Q: The target is a pilus assembly protein N-terminal domain-containing protein from Hyalangium.

Target sequence: MKKLIRSTLLAVSLFSVPVFAEENAKPAPEAKVETVTVRAGNSKSLNVPGLTKLALGNVEFAEVSTPGGNLIRIEGLKAGETTLLVWTGSGKRKEYRIVVQP

Starting nanobody, numbered sequentially: EVQLLESGGGLVQPGGSLRLSCAASGRTIGLLKMAWFRQAPGKERELVSEINKYGNAKYADSVKGRFTISRDNSKNTLYLQMNSLKPEDTAVYYCNAEYRDGGIFDFYWGQGTLVTVSS

The predicted pose of the binder on its target:
């Protein structure tokens, strides 16, 4: 297992961005939504140390799997866009815009 | 909420065997994808083996033919049988579980059990 996963997430949690919210409450808005682009039929991976939860908005356009426990593999199924929400042990939530190209 | 508790680690000589156990509570393991990871001193945590909710298993190349993942749903317990152990298998072994409901995934980790392979 990559050391970065637990240590990095704990360090990020020290910034205390979600100081106003418990688990399941929305934290303060992130300044920027990161975009992940993938062609239909292809995959792209995100490394998310300390991953505790994820939610994919529309399963019609993309499929998600976790081949390494802390890796999120995003497979493009159909051209379109959806969102991926990711939570870590610190309670921090990050939003990704998933763009699937033909 | 799922809790995972590993056991069965210890000191063993090269060529020996150990069986690790991971007792789960909070949810039946028949609904989970479960896995064993390990982390050696100074190295990144790596996937050792996983078994999906249908019973299909996968293994890292370094352990194929030597390690067997299995589970007993009646005991809510995941196992890792480790045979022909080598010094390079020395690591803290972690149990991992994933629950999936549609597009929503929840992930759980145990605290780990230490395996030392040394002459």
């Amino acid at each position: 297992m990559k050391k970065l996963i637990r240590s990095t997430l704990l360090a990020v949690s020290l910034f205390s961005v979600p100081v106003f919210a418990e688990e399941n409450a929305k934290p303060a808005p992130e300044a920027k939504v990161e975009t992940v682009t993938v062609r239909a039929g292809n995959s792209k991976s995100l490394n998310v140390p300390g991953l505790t939860k994820l939610a994919l908005g529309n399963v019609e356009f993309a499929e998600v799997s976790t081949p390494g426990g802390n890796l999120i593999r995003i497979e493009g199924l159909k051209a379109g866009e959806t969102t991926l929400l990711v939570w870590t042990g610190s309670g921090k939530r990050k939003e990704y815009r998933i763009v699937v190209q033909p | 909420e799922v809790q995972l508790l590993e056991s069965g680690g210890g000191l063993v000589q090269p060529g020996g065997s150990l069986r690790l156990s991971c007792a789960a509570s909070g949810r039946t393991i028949g609904l989970l994808k479960m896995a064993w990871f390990r982390q050696a001193p100074g190295k990144e945590r790596e996937l050792v083996s996983e078994i999906n909710k249908y019973g299909n298993a996968k293994y890292a190349d370094s352990v194929k033919g030597r390690f067997t993942i299995s589970r007993d749903n009646s005991k809510n317990t995941l196992y890792l049988q480790m045979n022909s152990l080598k010094p390079e298998d020395t690591a803290v072994y972690y149990c991992n579980a994933e629950y999936r409901d549609g597009g929503i995934f929840d992930f759980y980790w145990g605290q780990g059990t230490l395996v030392t392979v040394s002459s």

A: Everything said here about structures and binding is computed, not measured.

Q: The first round makes Asp101Arg + Phe107Ile in the binder's CDR3 loop. Is that a stronger binder, a weaker binder, or no change?

A: A stronger binder, as predicted, so it becomes the parent, the design that further substitutions build on. Ile107 keeps the backbone hydrogen bond to target Thr52 and still rests against Leu51 and Thr52, but gives up the ring's contacts with Lys53, Leu54 and Thr66. Binder Asp106 now meets target Lys53, and binder Trp109 meets target Gly69, so the smaller side chain may let the loop settle differently. Position 101 has no steady contact before or after, though neither substitution is tested alone.

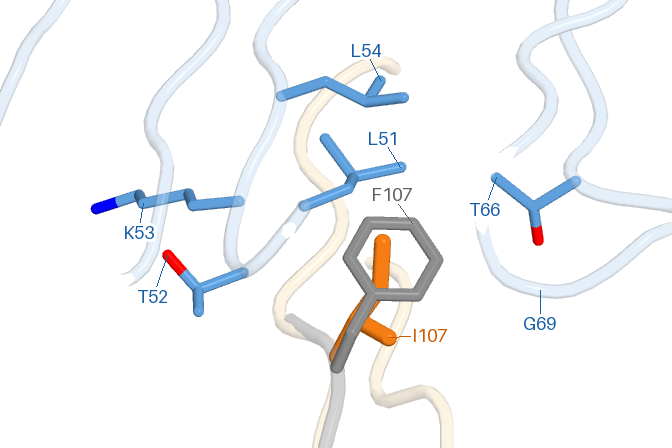
Phe107Ile near target Leu51, Thr52 and Leu54, with the old side chain gray, the new one orange and target residues blue. The close-ups each come from a single predicted structure, whose polar contacts are dashed; the text follows the consensus of the predictions, so the two can differ.

Q: Would Arg100Tyr + Gly103Ser likely compromise the new parent's hold?

A: Yes, severely, according to the prediction. In the parent, Arg100 forms a salt bridge with target Glu63, and Gly103 makes a backbone hydrogen bond with target Leu56. The variant cannot be placed reliably, so lost charge pairing and reduced backbone freedom are only possible causes.

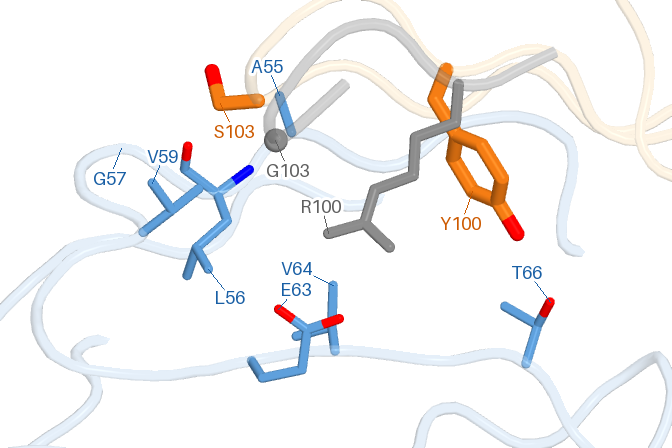
Arg100Tyr + Gly103Ser, laid onto the parent's pose, near target Leu56 and Glu63.

Q: Is Ile104Val + Ile107Pro bad news for binding?

A: Yes, predicted binding suffers badly, and no dependable pose emerges. The parent's Ile104 lies against target Ala55, while its Ile107 pairs backbone to backbone with target Thr52. Proline lacks an amide hydrogen and tends to disrupt strand pairing, which makes it the likelier culprit.

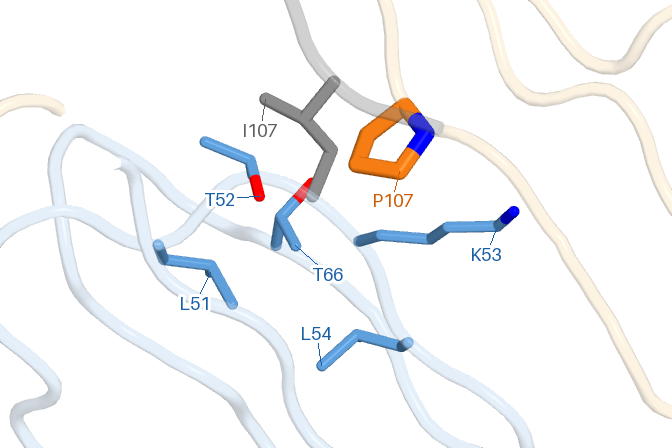
Ile107Pro beside target Leu51, Thr52 and Lys53.

Q: Does Asp106Thr improve affinity for the target?

A: No, computed affinity drops sharply. The parent's Asp106 sits against target Lys53, and threonine replaces its negative charge with a neutral, branched side chain. Losing that attraction may matter, but the variant's pose is too uncertain to show new contacts.

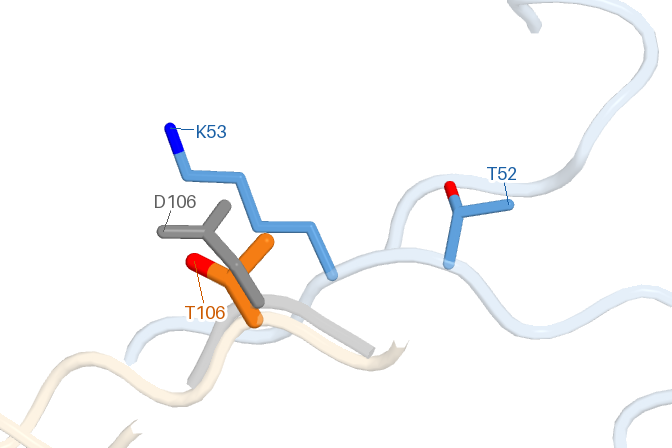
Asp106Thr beside target Thr52 and Lys53.

Q: True or false: relative to the parent, Gly102Leu + Ile104Val would favor binding.

A: True, in the model, and both are carried forward. Gly102 only grazes target Val59, whereas Leu102 packs against it, giving that hydrophobic loop residue a nonpolar partner. Val104 keeps the contact with target Ala55. Binder Phe105 gains target Thr66, and binder Arg100 loses its salt bridge, which therefore seems dispensable. The credit cannot be divided, but valine's acceptance here adds to the suspicion of proline earlier.

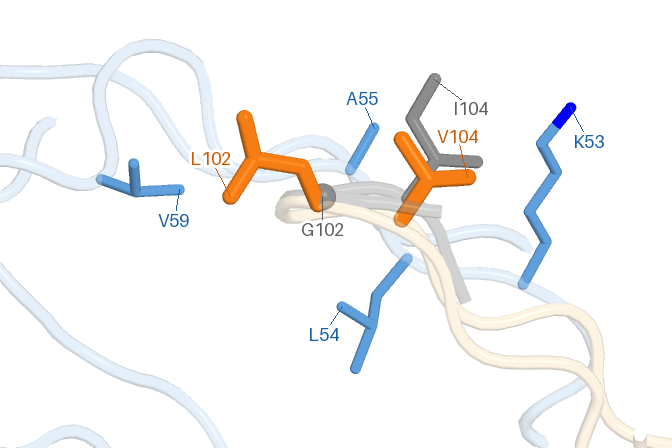
Gly102Leu + Ile104Val near target Val59 and Ala55.

Q: Where does Asp106Asn belong: stronger, weaker, or unchanged?

A: Much weaker, by prediction. Asp106 leans on target Lys53, but Asn106 only brushes Thr52 and Lys53, and binder Leu102 loses its packing with target Val59. Asparagine is nearly the same shape as aspartate, so this result, with the threonine one, suggests that the negative charge matters.

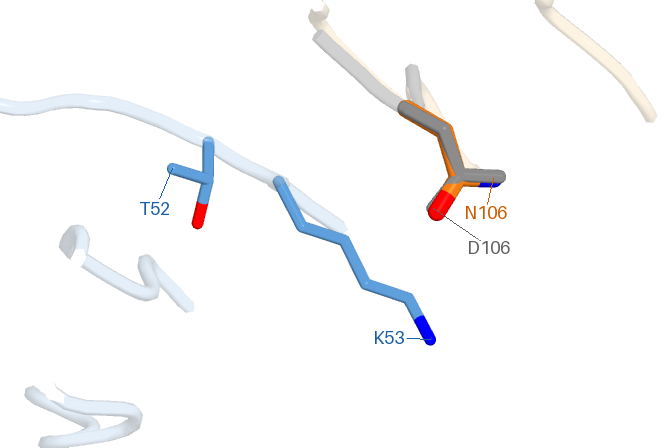
Asp106Asn next to target Thr52 and Lys53.

Q: Is Phe105Trp + Ile107Phe likely to loosen the binder's grip?

A: Yes, the expected grip is far looser. Trp105 keeps target Leu54 and Val64 but trades Ser65 and Thr66 for Leu56, while Phe107 adds target Leu54 and Thr66. Both backbone bonds survive and binder Arg100 regains its salt bridge, yet binder Val104 leaves target Ala55. Two larger side chains may crowd the same patch.

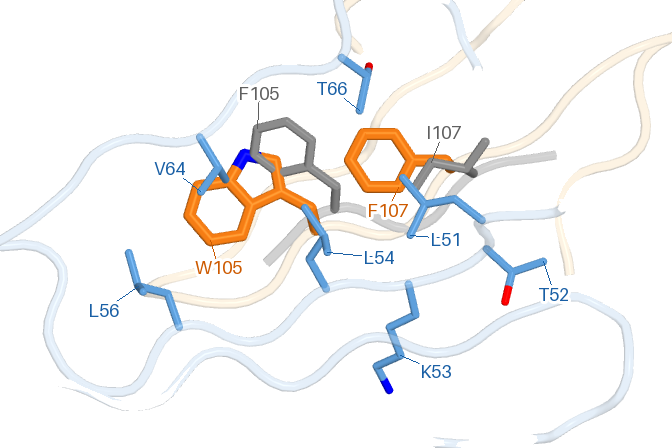
Phe105Trp + Ile107Phe around target Leu51, Leu54, Val64 and Thr66.

Q: Plainly, does Glu98His + Phe105Glu hurt?

A: Yes, modelled binding suffers. His98 keeps a hydrogen bond to target Thr66 and also packs against it. Glu105 bonds to that threonine too, but loses the ring's contacts with target Val64 and Ser65. Binder Arg100 gains polar links to target Glu63 and the Val64 backbone. These additions may not repay the cost of putting a carboxylate against hydrophobic target Leu54.

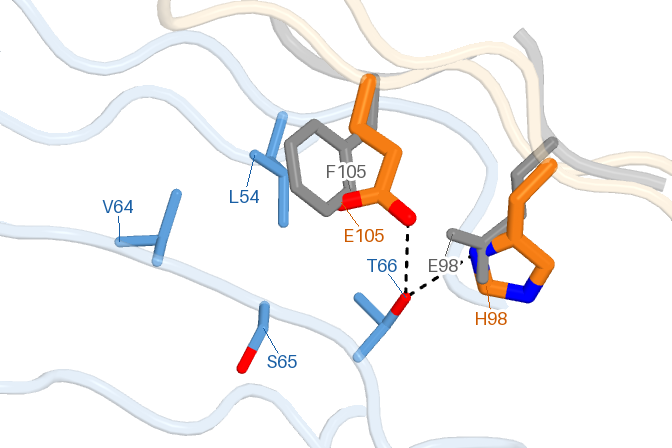
Glu98His + Phe105Glu near target Leu54, Val64 and Thr66.

Q: Tell me whether Val104Leu improves affinity.

A: No, predicted affinity falls steeply. Both residues touch target Ala55. Binder Asp106 gains a salt bridge to target Lys53, and binder Phe105 loses target Thr66, which hardly explains so large a drop. Valine and the earlier isoleucine both branch at the beta carbon, favoring an extended backbone, and leucine may support that shape less well.

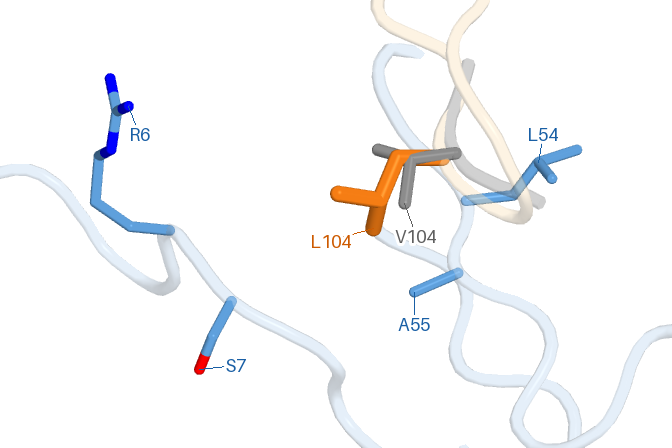
Val104Leu, with the parent laid onto the new pose, near target Leu54 and Ala55.

Q: True or false: Phe105Ile would favor binding over the parent.

A: True, as computed, and this is the new parent. Ile105 retains the backbone bond to target Leu54 and the packing with Leu54 and Val64, while shedding Ser65 and Thr66. A compact, beta-branched side chain plausibly fits this hydrophobic spot across two target strands better, even though it touches less.

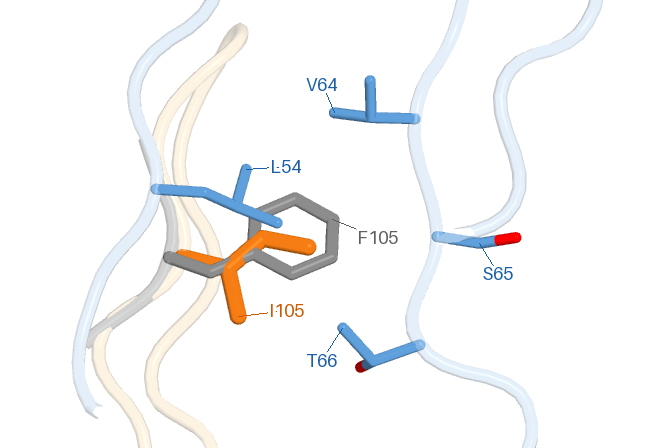
Phe105Ile among target Leu54, Val64, Ser65 and Thr66.

Q: Sort Gly103Phe + Ile107Met: stronger binder, weaker binder, or no change.

A: A far weaker binder is predicted. Both positions keep their backbone bonds, Phe103 adds target Val59, and Met107 adds target Thr66. Binder Arg101, which in this parent lies near the similarly charged target Lys53, is no longer close to it. All this looks harmless or helpful, so the contacts leave the loss unexplained.

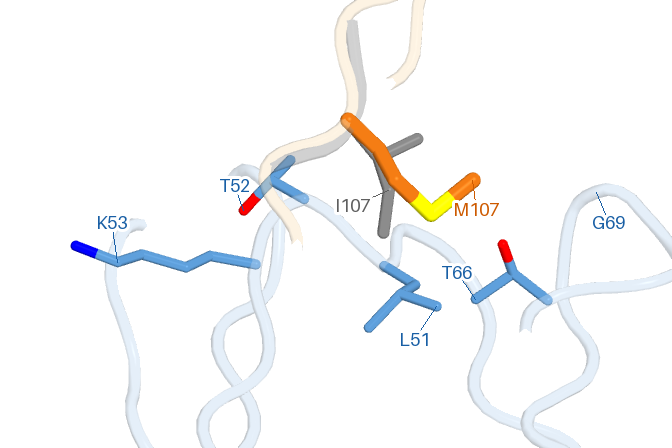
Ile107Met near target Leu51, Thr52 and Thr66.

Q: Would Lys33Tyr + Gly103Thr compromise the hold?

A: Likely so; the modelled hold weakens. Lys33, in the binder's CDR1, only skims target Thr66, and Tyr33 finds no steady partner. Thr103 preserves the backbone bond to target Leu56, while binder Val104 and Ile107 pick up target Lys53. The loop may prefer glycine's flexibility, although the paired substitution leaves that open.

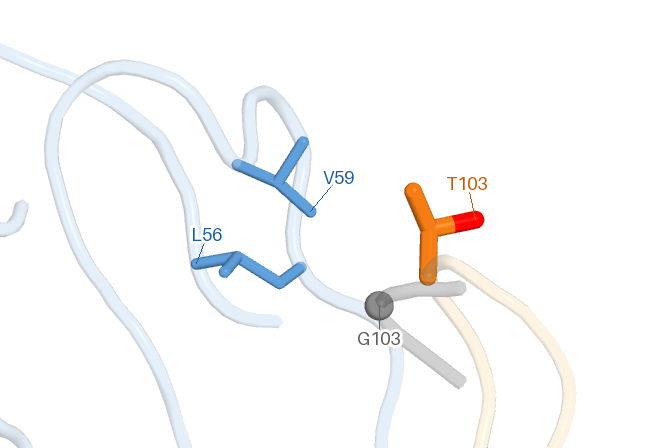
Gly103Thr beside target Leu56 and Val59.

Q: Does Gly103Ala + Asp106Arg spell trouble?

A: Yes, serious trouble for predicted binding. Ala103 keeps the backbone bond to target Leu56 and adds packing there. Arg106 still touches target Lys53, but now sets positive against positive, even as binder Arg101 moves clear of that lysine. Repulsion would fit the other results at 106, though losing glycine may contribute.

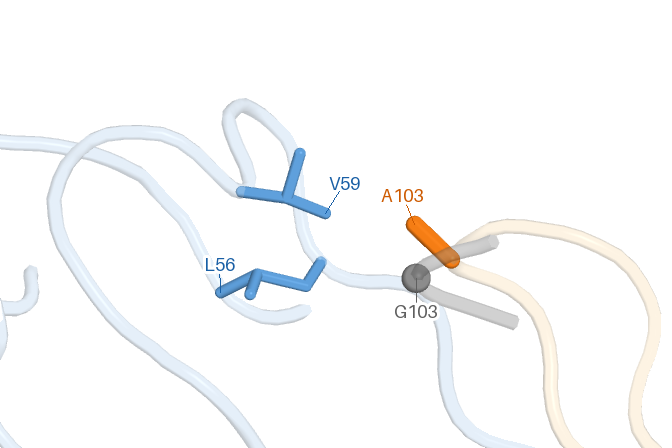
Gly103Ala next to target Leu56 and Val59.

Q: Can Ile105Tyr improve the affinity?

A: No, expected affinity drops a long way. Tyr105 keeps isoleucine's contacts with target Leu54 and Val64 and adds a hydrogen bond to the Val64 backbone. That bond apparently fails to offset a bulkier, more polar side chain at a site that already prefers isoleucine to phenylalanine.

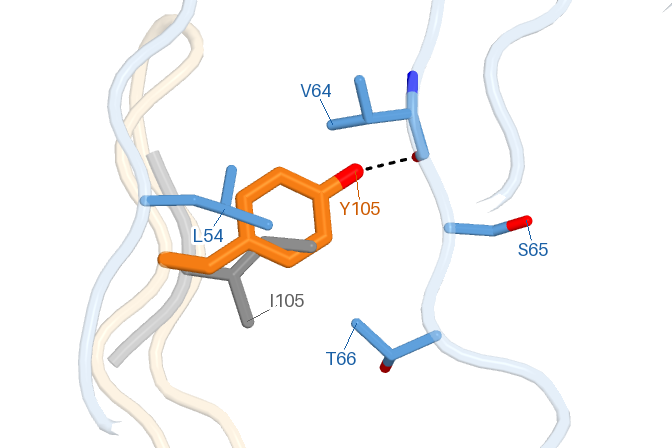
Ile105Tyr near target Leu54 and Val64.

Q: True or false: compared with the parent, Glu98Lys + Ile107Leu favors binding.

A: False; it is predicted to disfavor binding. Lys98 still hydrogen-bonds to target Thr66 and also reaches its backbone, and Leu107 adds the same threonine to isoleucine's contacts. Binder Arg100 recovers its salt bridge, and binder Ile105 touches target Ser65. These gains do not explain the decline; the charge reversal or the loss of beta branching might.

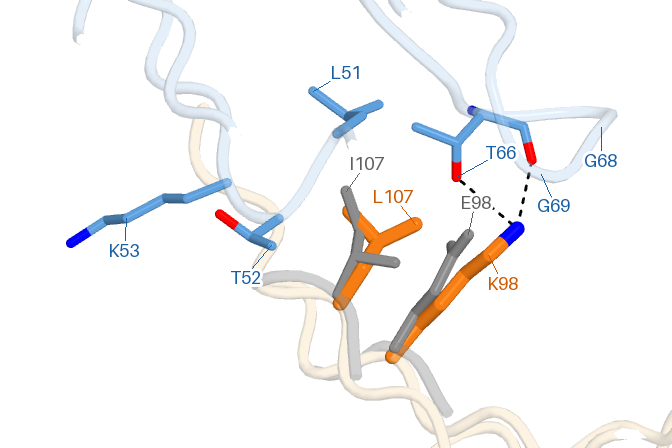
Glu98Lys + Ile107Leu near target Leu51, Thr52 and Thr66.

Q: Which bin takes Ile105Leu: stronger, weaker, or no change?

A: Weaker, in the prediction. Leu105 holds on to target Leu54 but exchanges Val64 for Thr66. Since the two side chains are isomers, shape probably makes the difference, with isoleucine reaching both hydrophobic partners.

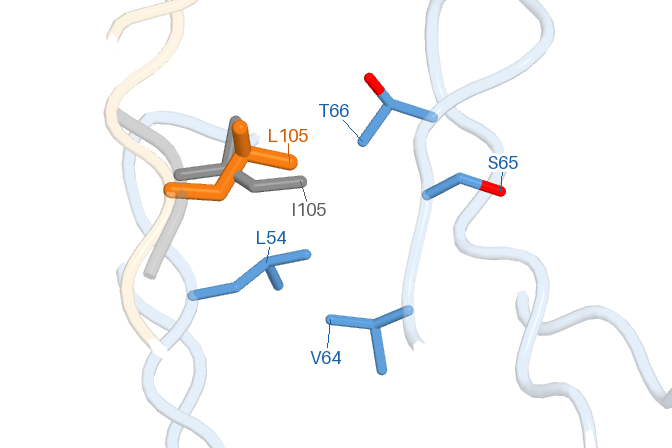
Ile105Leu among target Leu54, Val64 and Thr66.

Q: Would Leu102Ile + Gly103Leu weaken the hold on the target?

A: Yes, the computed hold slackens. Ile102 barely reaches target Val59, where leucine packs. Leu103 keeps the backbone bond to target Leu56 and adds Asn58, while binder Val104 and Ile107 gain target Lys53. Either the reduced cover of Val59 or the loss of glycine could be responsible.

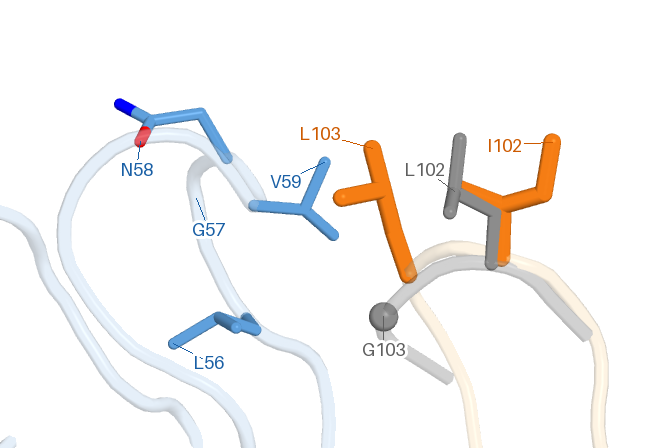
Leu102Ile + Gly103Leu near target Leu56, Asn58 and Val59.

Q: Which design comes out best overall?

A: The one carrying Asp101Arg + Gly102Leu + Ile104Val + Phe105Ile + Phe107Ile. It is predicted to bind far better than the start, with a confidently modelled interface.

Final sequence: EVQLLESGGGLVQPGGSLRLSCAASGRTIGLLKMAWFRQAPGKERELVSEINKYGNAKYADSVKGRFTISRDNSKNTLYLQMNSLKPEDTAVYYCNAEYRRLGVIDIYWGQGTLVTVSS

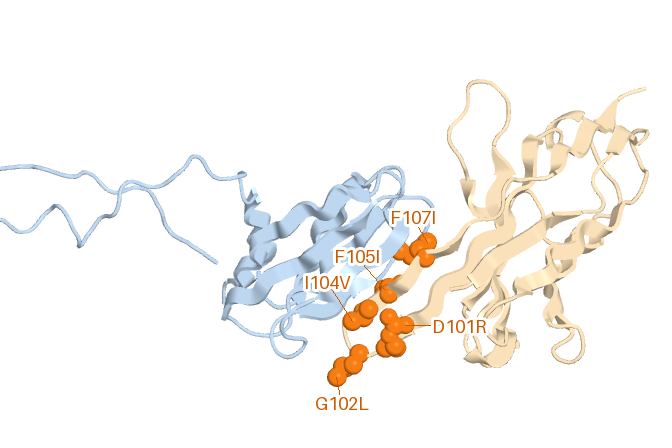
The whole final complex, with the target pale blue, the binder pale orange and side chains that differ from the start as orange spheres.

Q: What does this target want from a binder?

A: The predictions favor a CDR3 that runs alongside a target strand, with binder positions 103, 105 and 107 making backbone hydrogen bonds to target Leu56, Leu54 and Thr52. They favor compact, beta-branched hydrophobic side chains along it: Val104 on target Ala55, Ile105 on target Leu54 and Val64, and Ile107 on target Leu51 and Thr52. They also favor a negative Asp106 beside target Lys53. Around that core, binder Leu102 covers target Val59, Glu98 bonds to target Thr66, and framework Phe37 rests on target Gly68.

Single substitutions argue against leucine at 104, leucine or aromatic rings at 105, and neutral replacements at 106. Keeping Gly103 and avoiding proline at 107 also look prudent, though that evidence comes only from pairs. Extra contacts and salt bridges often accompany weaker predicted binding here, so fit along the strand appears to matter more.